# Shaping a minibinder against an MmcQ/YjbR family protein

The target is an MmcQ/YjbR family DNA-binding protein from Cellulosilyticum: MIPREAIKEFCLTLPGAYLDYPFDEEWQALRIRENHKSFAFIFKHQGKLYVNVKCEPLKAQFLREMYLQIIPGYHMNKKHWNSIVVDEDLSEGLLWQLIKESHELVYPKKKVKKNE

The starting design is a 93-residue minibinder: MTKEKIEALKELKKKLIKEYNKKEADFVSFVLLFATLYVILSEKAKAIVNKDFFELQYPGMSVKFNLKDQSNKSIKKAFKDMIKLADKVLKEN

Computed backbone of the complex, before any changes:
């Protein structure tokens, strides 16, 4: 089972990532310094460890059908957020990729305009 | 198809080729790339997902994966089929 500390450490390697506690010590929010938006939340509920991530709506629905660990976002907009149950069977590679994709979605968008 | 989706499809094709060329296929990468292909093509494509298979149905071509056969050969074939679909769509646009 992937420990909470490993998930937090992975999130903090991503550009601009910082740790915040928007509600209490249990809910860890991983945010981006550039816009202060959250790309992941790490929390326990009813003895289970969860990671909330943002996802494109159609992709989110597809993933929920493929993986038992992926469910509609707990305490989040369910269209754009999934909850990932961090259990013994969860693929580490899947978790890292979903976190990276969420970070990319939340990270400040480049304008089409050039900086020349 | 928008210019943005055309460019996204070109980038996805590069990733599909990279995965296809790996010695060992990665099922997680396959699922995530399949989902991304569906999102890009969603105006014309339909996806069917159940315990036995998933399928991307596009006019004139479908890509189907048997979930009961996750062998390296089966996953690589699915990558190849997705590359073919990407090529077909890019030719049409």
């Amino acid at each position: 089972m992937i420990p909470r500390e490993a998930i937090k450490e992975f999130c903090l390697t991503l550009p601009g990532a910082y740790l915040d506690y928007p509600f209490d010590e249990e809910w860890q929010a991983l945010r981006i310094r550039e816009n202060h938006k959250s790309f992941a939340f790490i929390f326990k509920h009813q003895g289970k460890l969860y990671v909330n991530v943002k996802c494109e709506p159609l992709k989110a629905q597809f993933l929920r059908e493929m993986y038992l660990q992926i469910i509609p976002g707990y305490h989040m907009n369910k269209k754009h957020w999934n909850s990932i149950v961090v259990d013994e069977d969860l693929s580490e590679g899947l978790l890292w990729q979903l976190i990276k994709e969420s970070h990319e979605l939340v990270y400040p968008k480049k304008k089409v305009k050039k900086n020349e | 198809m928008t210019k943005e989706k055309i460019e996204a499809l070109k980038e996805l094709k590069k990733k599909l080729i990279k995965e296809y060329n790996k010695k060992e296929a990665d099922f997680v990468s396959f699922v995530l790339l399949f989902a991304t292909l569906y999102v890009i093509l969603s105006e014309k494509a339909k996806a069917i997902v159940n315990k036995d298979f998933f399928e991307l149905q596009y006019p004139g071509m479908s890509v189907k994966f048997n979930l009961k056969d996750q062998s390296n050969k089966s996953i690589k074939k699915a990558f190849k089929d997705m590359i073919k679909l990407a090529d077909k769509v890019l030719k049409e646009n």

The site is largely helical. The target's Leu58, Phe62, Leu63, Met66, Tyr67 and Leu94 offer hydrophobic surface, alongside polar Glu56, Lys59, Glu65, Gln97 and Glu101. The binder meets it with its second helix, two strands and a loop. All structures and binding outcomes here are computed, not measured.

## 1. Position 34

What happens on changing phenylalanine 34 to methionine, in the binder's second helix? Predicted affinity falls. Both side chains rest on the target's Phe62, but a flexible chain may pack less well than a ring. The binder's Phe54 also loses contact with the target's Met66.

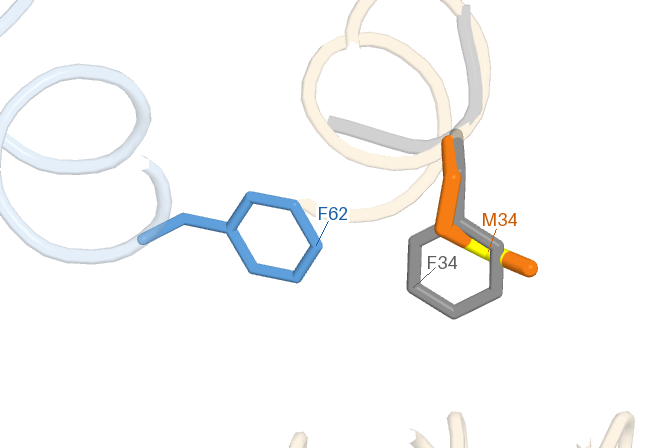
Phenylalanine 34 to methionine beside Phe62, with the old side chain gray, the new orange and target residues blue. In every panel, a dashed line is a polar contact in that particular model; a bond that most other predictions lack is treated as absent in the text.

## 2. Position 35

What about alanine 35 to glycine, next door? It is predicted to strengthen binding. Alanine sits against the target's Lys59 and Phe62, which glycine only grazes. The binder's Val31 now reaches Phe62, although its Val49 loses the target's Met66. Removing the methyl group may let the helix settle closer. This becomes the best design so far.

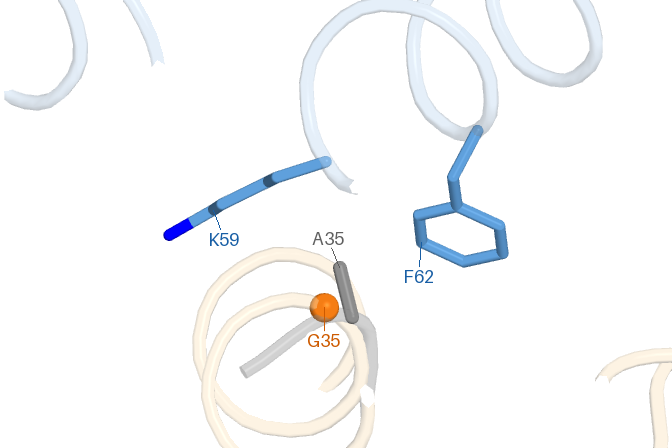
Alanine 35 to glycine, with the target's Lys59 and Phe62.

## 3. Positions 32 and 67

How do leucine 32 to asparagine, in the helix, and leucine 67 to methionine, in a loop, fare together? The variant ranks far lower. Leu32 nestles against the target's Leu63, Leu94 and Gln97; asparagine trades that packing for side-chain hydrogen bonds to Lys59 and Glu101. Either residue at 67 just brushes the target's Met66. Lost hydrophobic packing is the likelier cause, though neither substitution is tested alone.

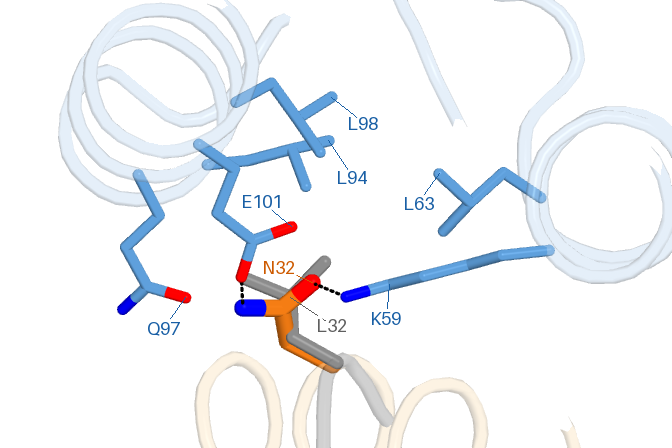
Leucine 32 to asparagine, among the target's Lys59, Leu63, Leu94, Gln97 and Glu101.

## 4. Position 38

What does tyrosine 38 to arginine do? It is predicted to impair binding severely. From the helix, tyrosine lies against the target's Leu58, whereas arginine only skims Leu58, Gln61 and Phe62. A flexible, charged chain probably covers leucine less well than a broad ring.

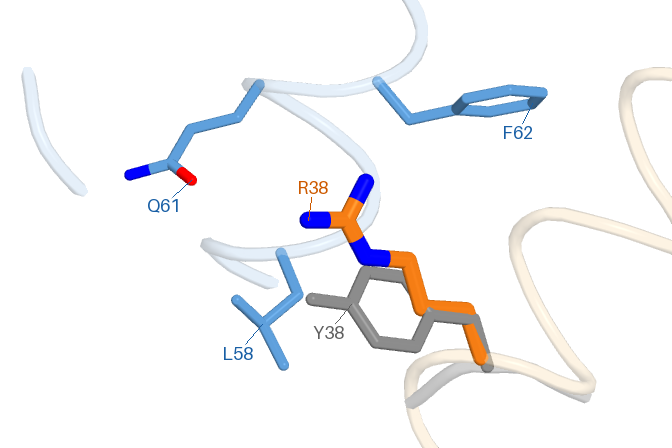
Tyrosine 38 to arginine, near the target's Leu58, Gln61 and Phe62.

## 5. Positions 36 and 71

And threonine 36 to aspartate, in the helix, with serine 71 to threonine, in a loop? Predicted affinity drops. A salt bridge replaces threonine's hydrogen bond to the target's Lys59, while position 71 makes no lasting contact either way. Elsewhere, the binder's Val49 regains the target's Met66 and its Phe54 loses Phe62. The salt bridge may not repay the cost of stripping water from aspartate, but the substitutions' effects cannot be separated.

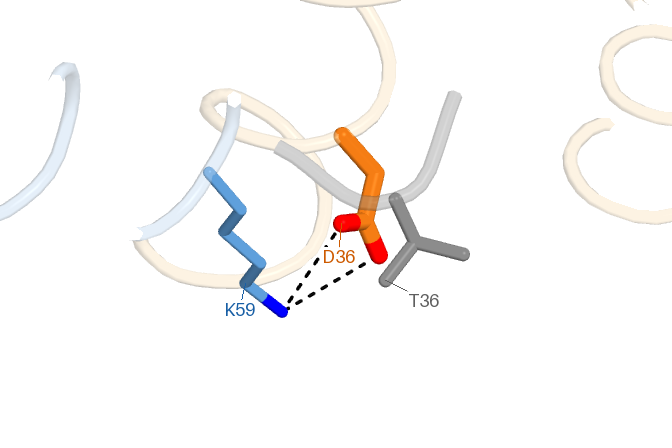
Threonine 36 to aspartate, beside the target's Lys59.

## 6. Position 35

What follows from glycine 35 to valine? The variant is expected to be a much weaker binder, with no reliable bound arrangement. Glycine lies just off the target's Lys59 and Phe62. Since it outranks both alanine and valine, there is probably little room for a side chain.

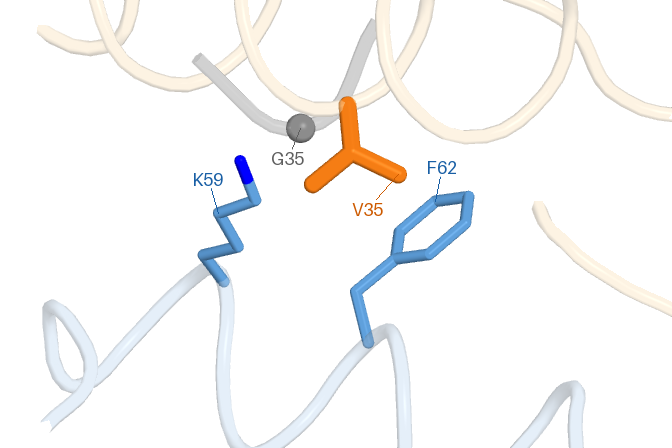
Glycine 35 to valine, with the target's Lys59 and Phe62.

## 7. Position 4

Does glutamate 4 to aspartate, in the first helix, matter? Predicted affinity is essentially unchanged. The shorter side chain gives up a salt bridge to the target's Lys109, suggesting that this outlying pair contributes little. Glu4 stays.

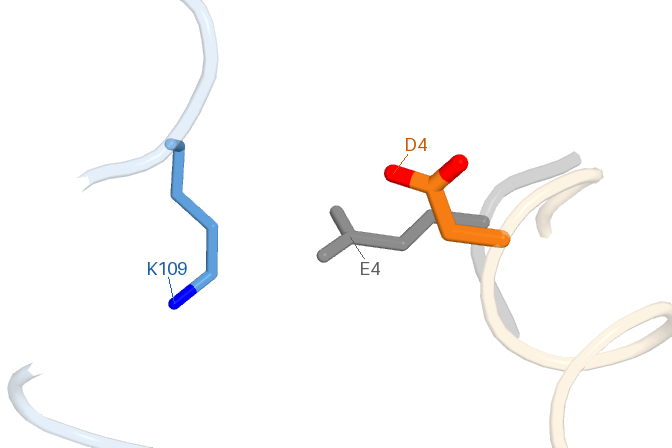
Glutamate 4 to aspartate, with the target's Lys109.

## 8. Position 27

What comes of phenylalanine 27 to tyrosine, in the second helix? It is predicted to improve binding. Both rings only graze the target's Met66 and Tyr67, so the contacts do not explain the gain. Tyr27 joins Gly35 in the best design so far.

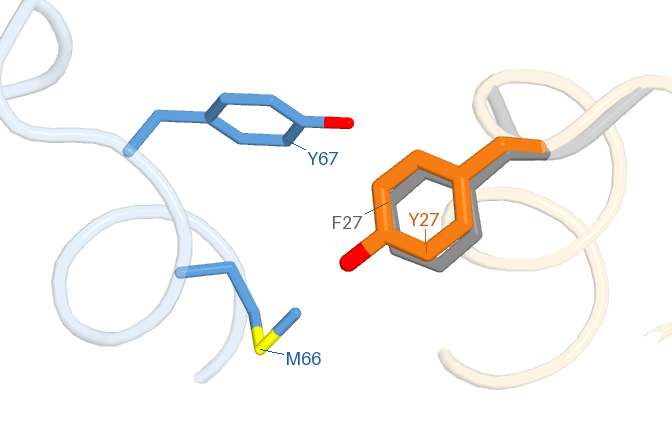
Phenylalanine 27 to tyrosine, near the target's Met66 and Tyr67.

## 9. Position 28

How does the neighboring substitution, valine 28 to tyrosine, fare? It ranks far lower, and the binder cannot be placed with confidence. Valine fits against the target's Leu94, where a large ring may be too bulky.

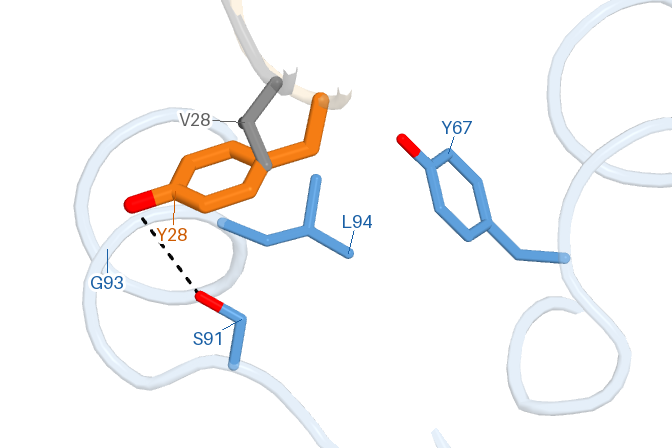
Valine 28 to tyrosine, near the target's Tyr67, Ser91, Gly93 and Leu94.

## 10. Position 38

What about tyrosine 38 to lysine? Predicted affinity falls steeply, and no dependable complex emerges. As with arginine, a positive chain seems a poor replacement for the ring covering the target's Leu58.

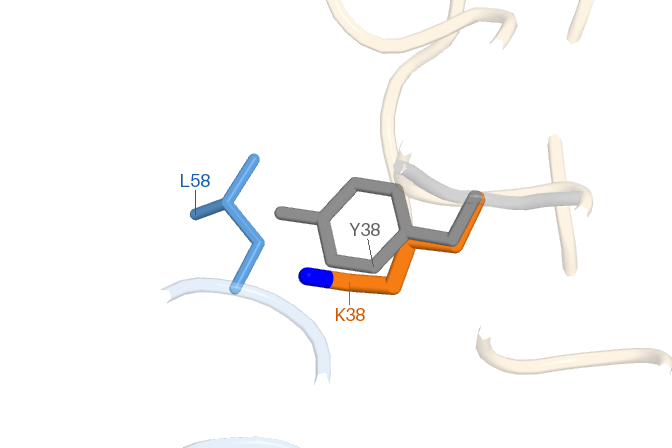
Tyrosine 38 to lysine, beside the target's Leu58.

## 11. Positions 27 and 32

Where do tyrosine 27 to phenylalanine and leucine 32 to serine lead? They are predicted to weaken binding greatly, leaving the binder's placement uncertain. An earlier design docks with Phe27, which only brushes the target, so suspicion falls mainly on serine. Small and polar, it probably cannot replace leucine's packing against the target's Lys59, Leu63, Leu94 and Gln97.

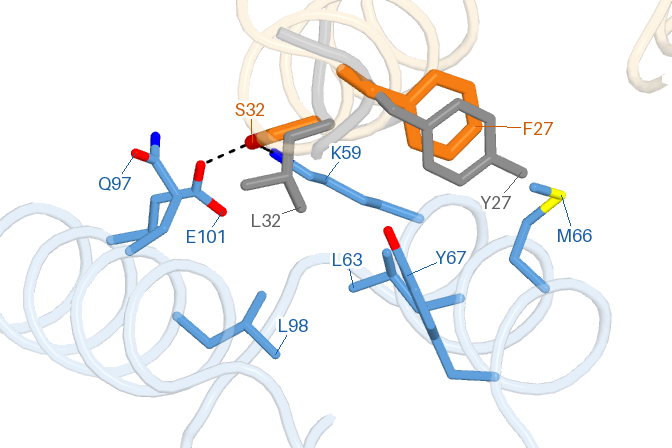
Leucine 32 to serine and tyrosine 27 to phenylalanine, with the target's Lys59, Leu63, Met66, Tyr67 and Gln97.

## 12. Position 39

What does valine 39 to asparagine do, farther along the helix? The variant ranks much lower. Valine tucks against the target's Glu56 and Lys59. Asparagine keeps Glu56 but shifts from Lys59 to Leu58, hydrogen-bonding to its backbone. That bond apparently cannot make up for valine's compact, nonpolar fit.

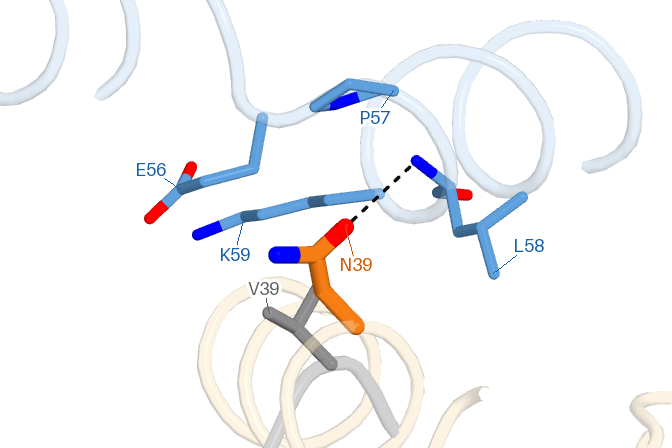
Valine 39 to asparagine, among the target's Glu56, Pro57, Leu58 and Lys59.

## 13. Position 39

And valine 39 to leucine? Predicted affinity falls sharply, with no trustworthy docking. Leucine is also hydrophobic, so size and shape probably matter beside the target's Glu56 and Lys59.

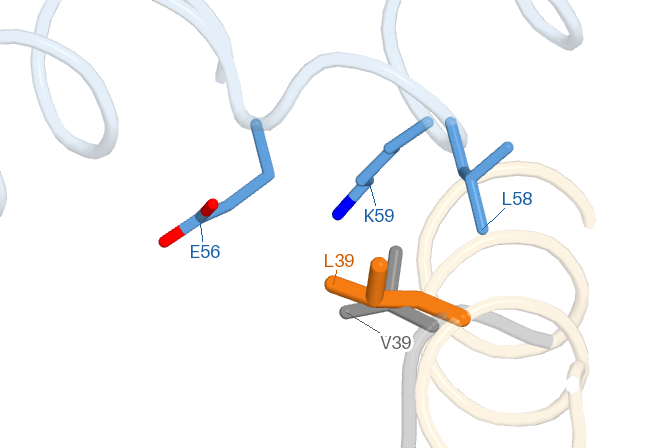
Valine 39 to leucine, with the target's Glu56, Leu58 and Lys59.

## 14. Positions 28 and 39

What happens with valine 28 to phenylalanine plus valine 39 to tryptophan? This variant is expected to be a far weaker binder, and its bound position is unresolved. The valines contact the target's Leu94 and its Glu56 and Lys59, respectively. Either ring could crowd the interface, consistent with the earlier enlargements.

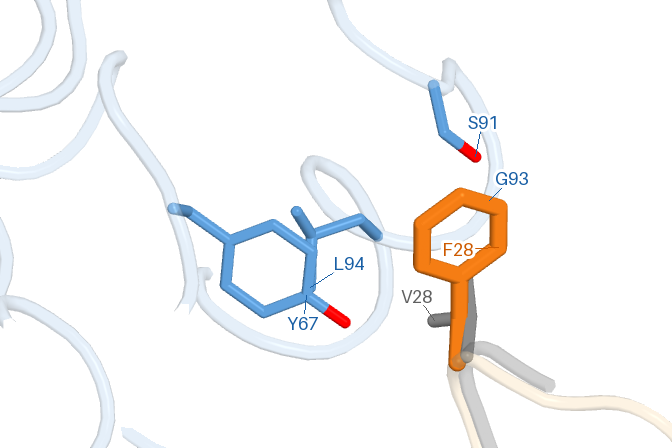
Valine 28 to phenylalanine, near the target's Tyr67, Ser91, Gly93 and Leu94.

## 15. Positions 47 and 67

How do alanine 47 to leucine, in the first strand, and leucine 67 to arginine, in the loop, fare? Together they are predicted to strengthen binding greatly. Leu47 reaches the target's Phe62, where alanine has no lasting contact. Arg67 lies against the target's Met66, which leucine only grazes, perhaps using the nonpolar stretch of its long side chain. Either could contribute, and both enter the best design so far.

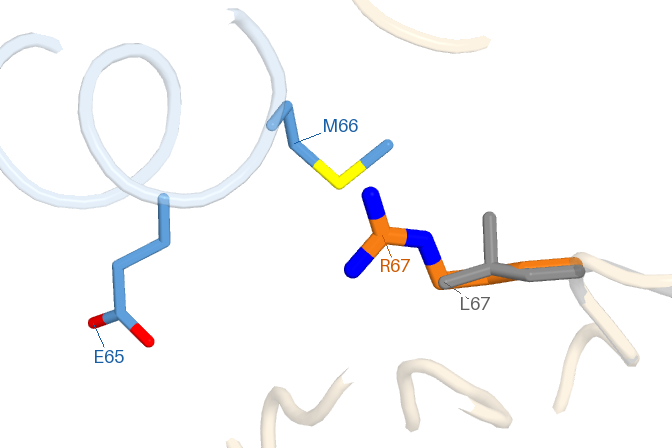
Leucine 67 to arginine, with the target's Glu65 and Met66.

## 16. Position 47

What does leucine 47 to threonine change? The variant ranks about the same. Threonine leaves the target's Phe62 and just brushes Glu65, while the binder's Val49 regains the target's Met66. Leucine's contact thus seems dispensable, hinting that Arg67 supplies much of the preceding gain, though Val49 may be compensating. Leu47 stays.

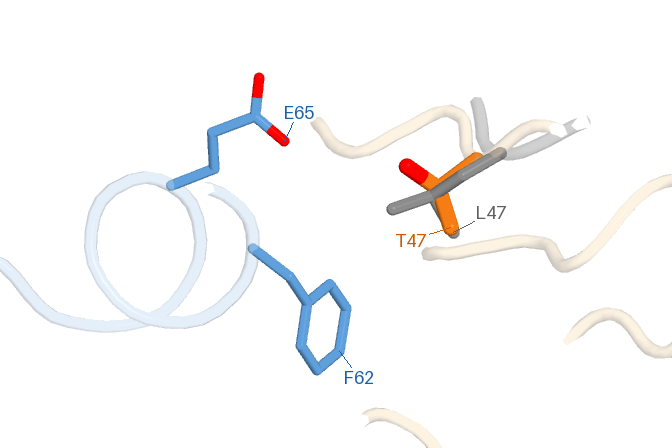
Leucine 47 to threonine, with the target's Phe62 and Glu65.

## What this target wants

The best design overall carries Tyr27, Gly35, Leu47 and Arg67, and ranks far higher than the start, with a confidently modelled interface: MTKEKIEALKELKKKLIKEYNKKEADYVSFVLLFGTLYVILSEKAKLIVNKDFFELQYPGMSVKFNRKDQSNKSIKKAFKDMIKLADKVLKEN

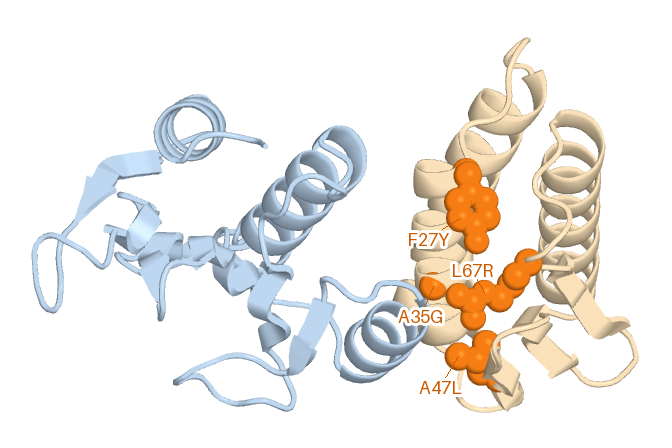
The final complex, with the target pale blue, the binder pale orange and side chains that differ from the start as orange spheres.

The predictions favor a closely fitted second helix in the binder, with compact valines at 28 and 39 and glycine at 35. They favor hydrophobic cover from Leu32 over the target's Leu63, Phe34 over its Phe62 and Tyr38 over its Leu58, with Thr36 hydrogen-bonding to its Lys59. The binder's Val31, Val49 and Phe54, never varied, add packing around the target's Phe62.

At the margins, tyrosine is preferred at 27 and arginine probably helps at 67, while 47 accepts leucine or threonine and 4 accepts either acid. The predictions argue against extra bulk at 28, 35 and 39, positive chains at 38, and polar replacements at 32 and 39, even ones that form new hydrogen bonds.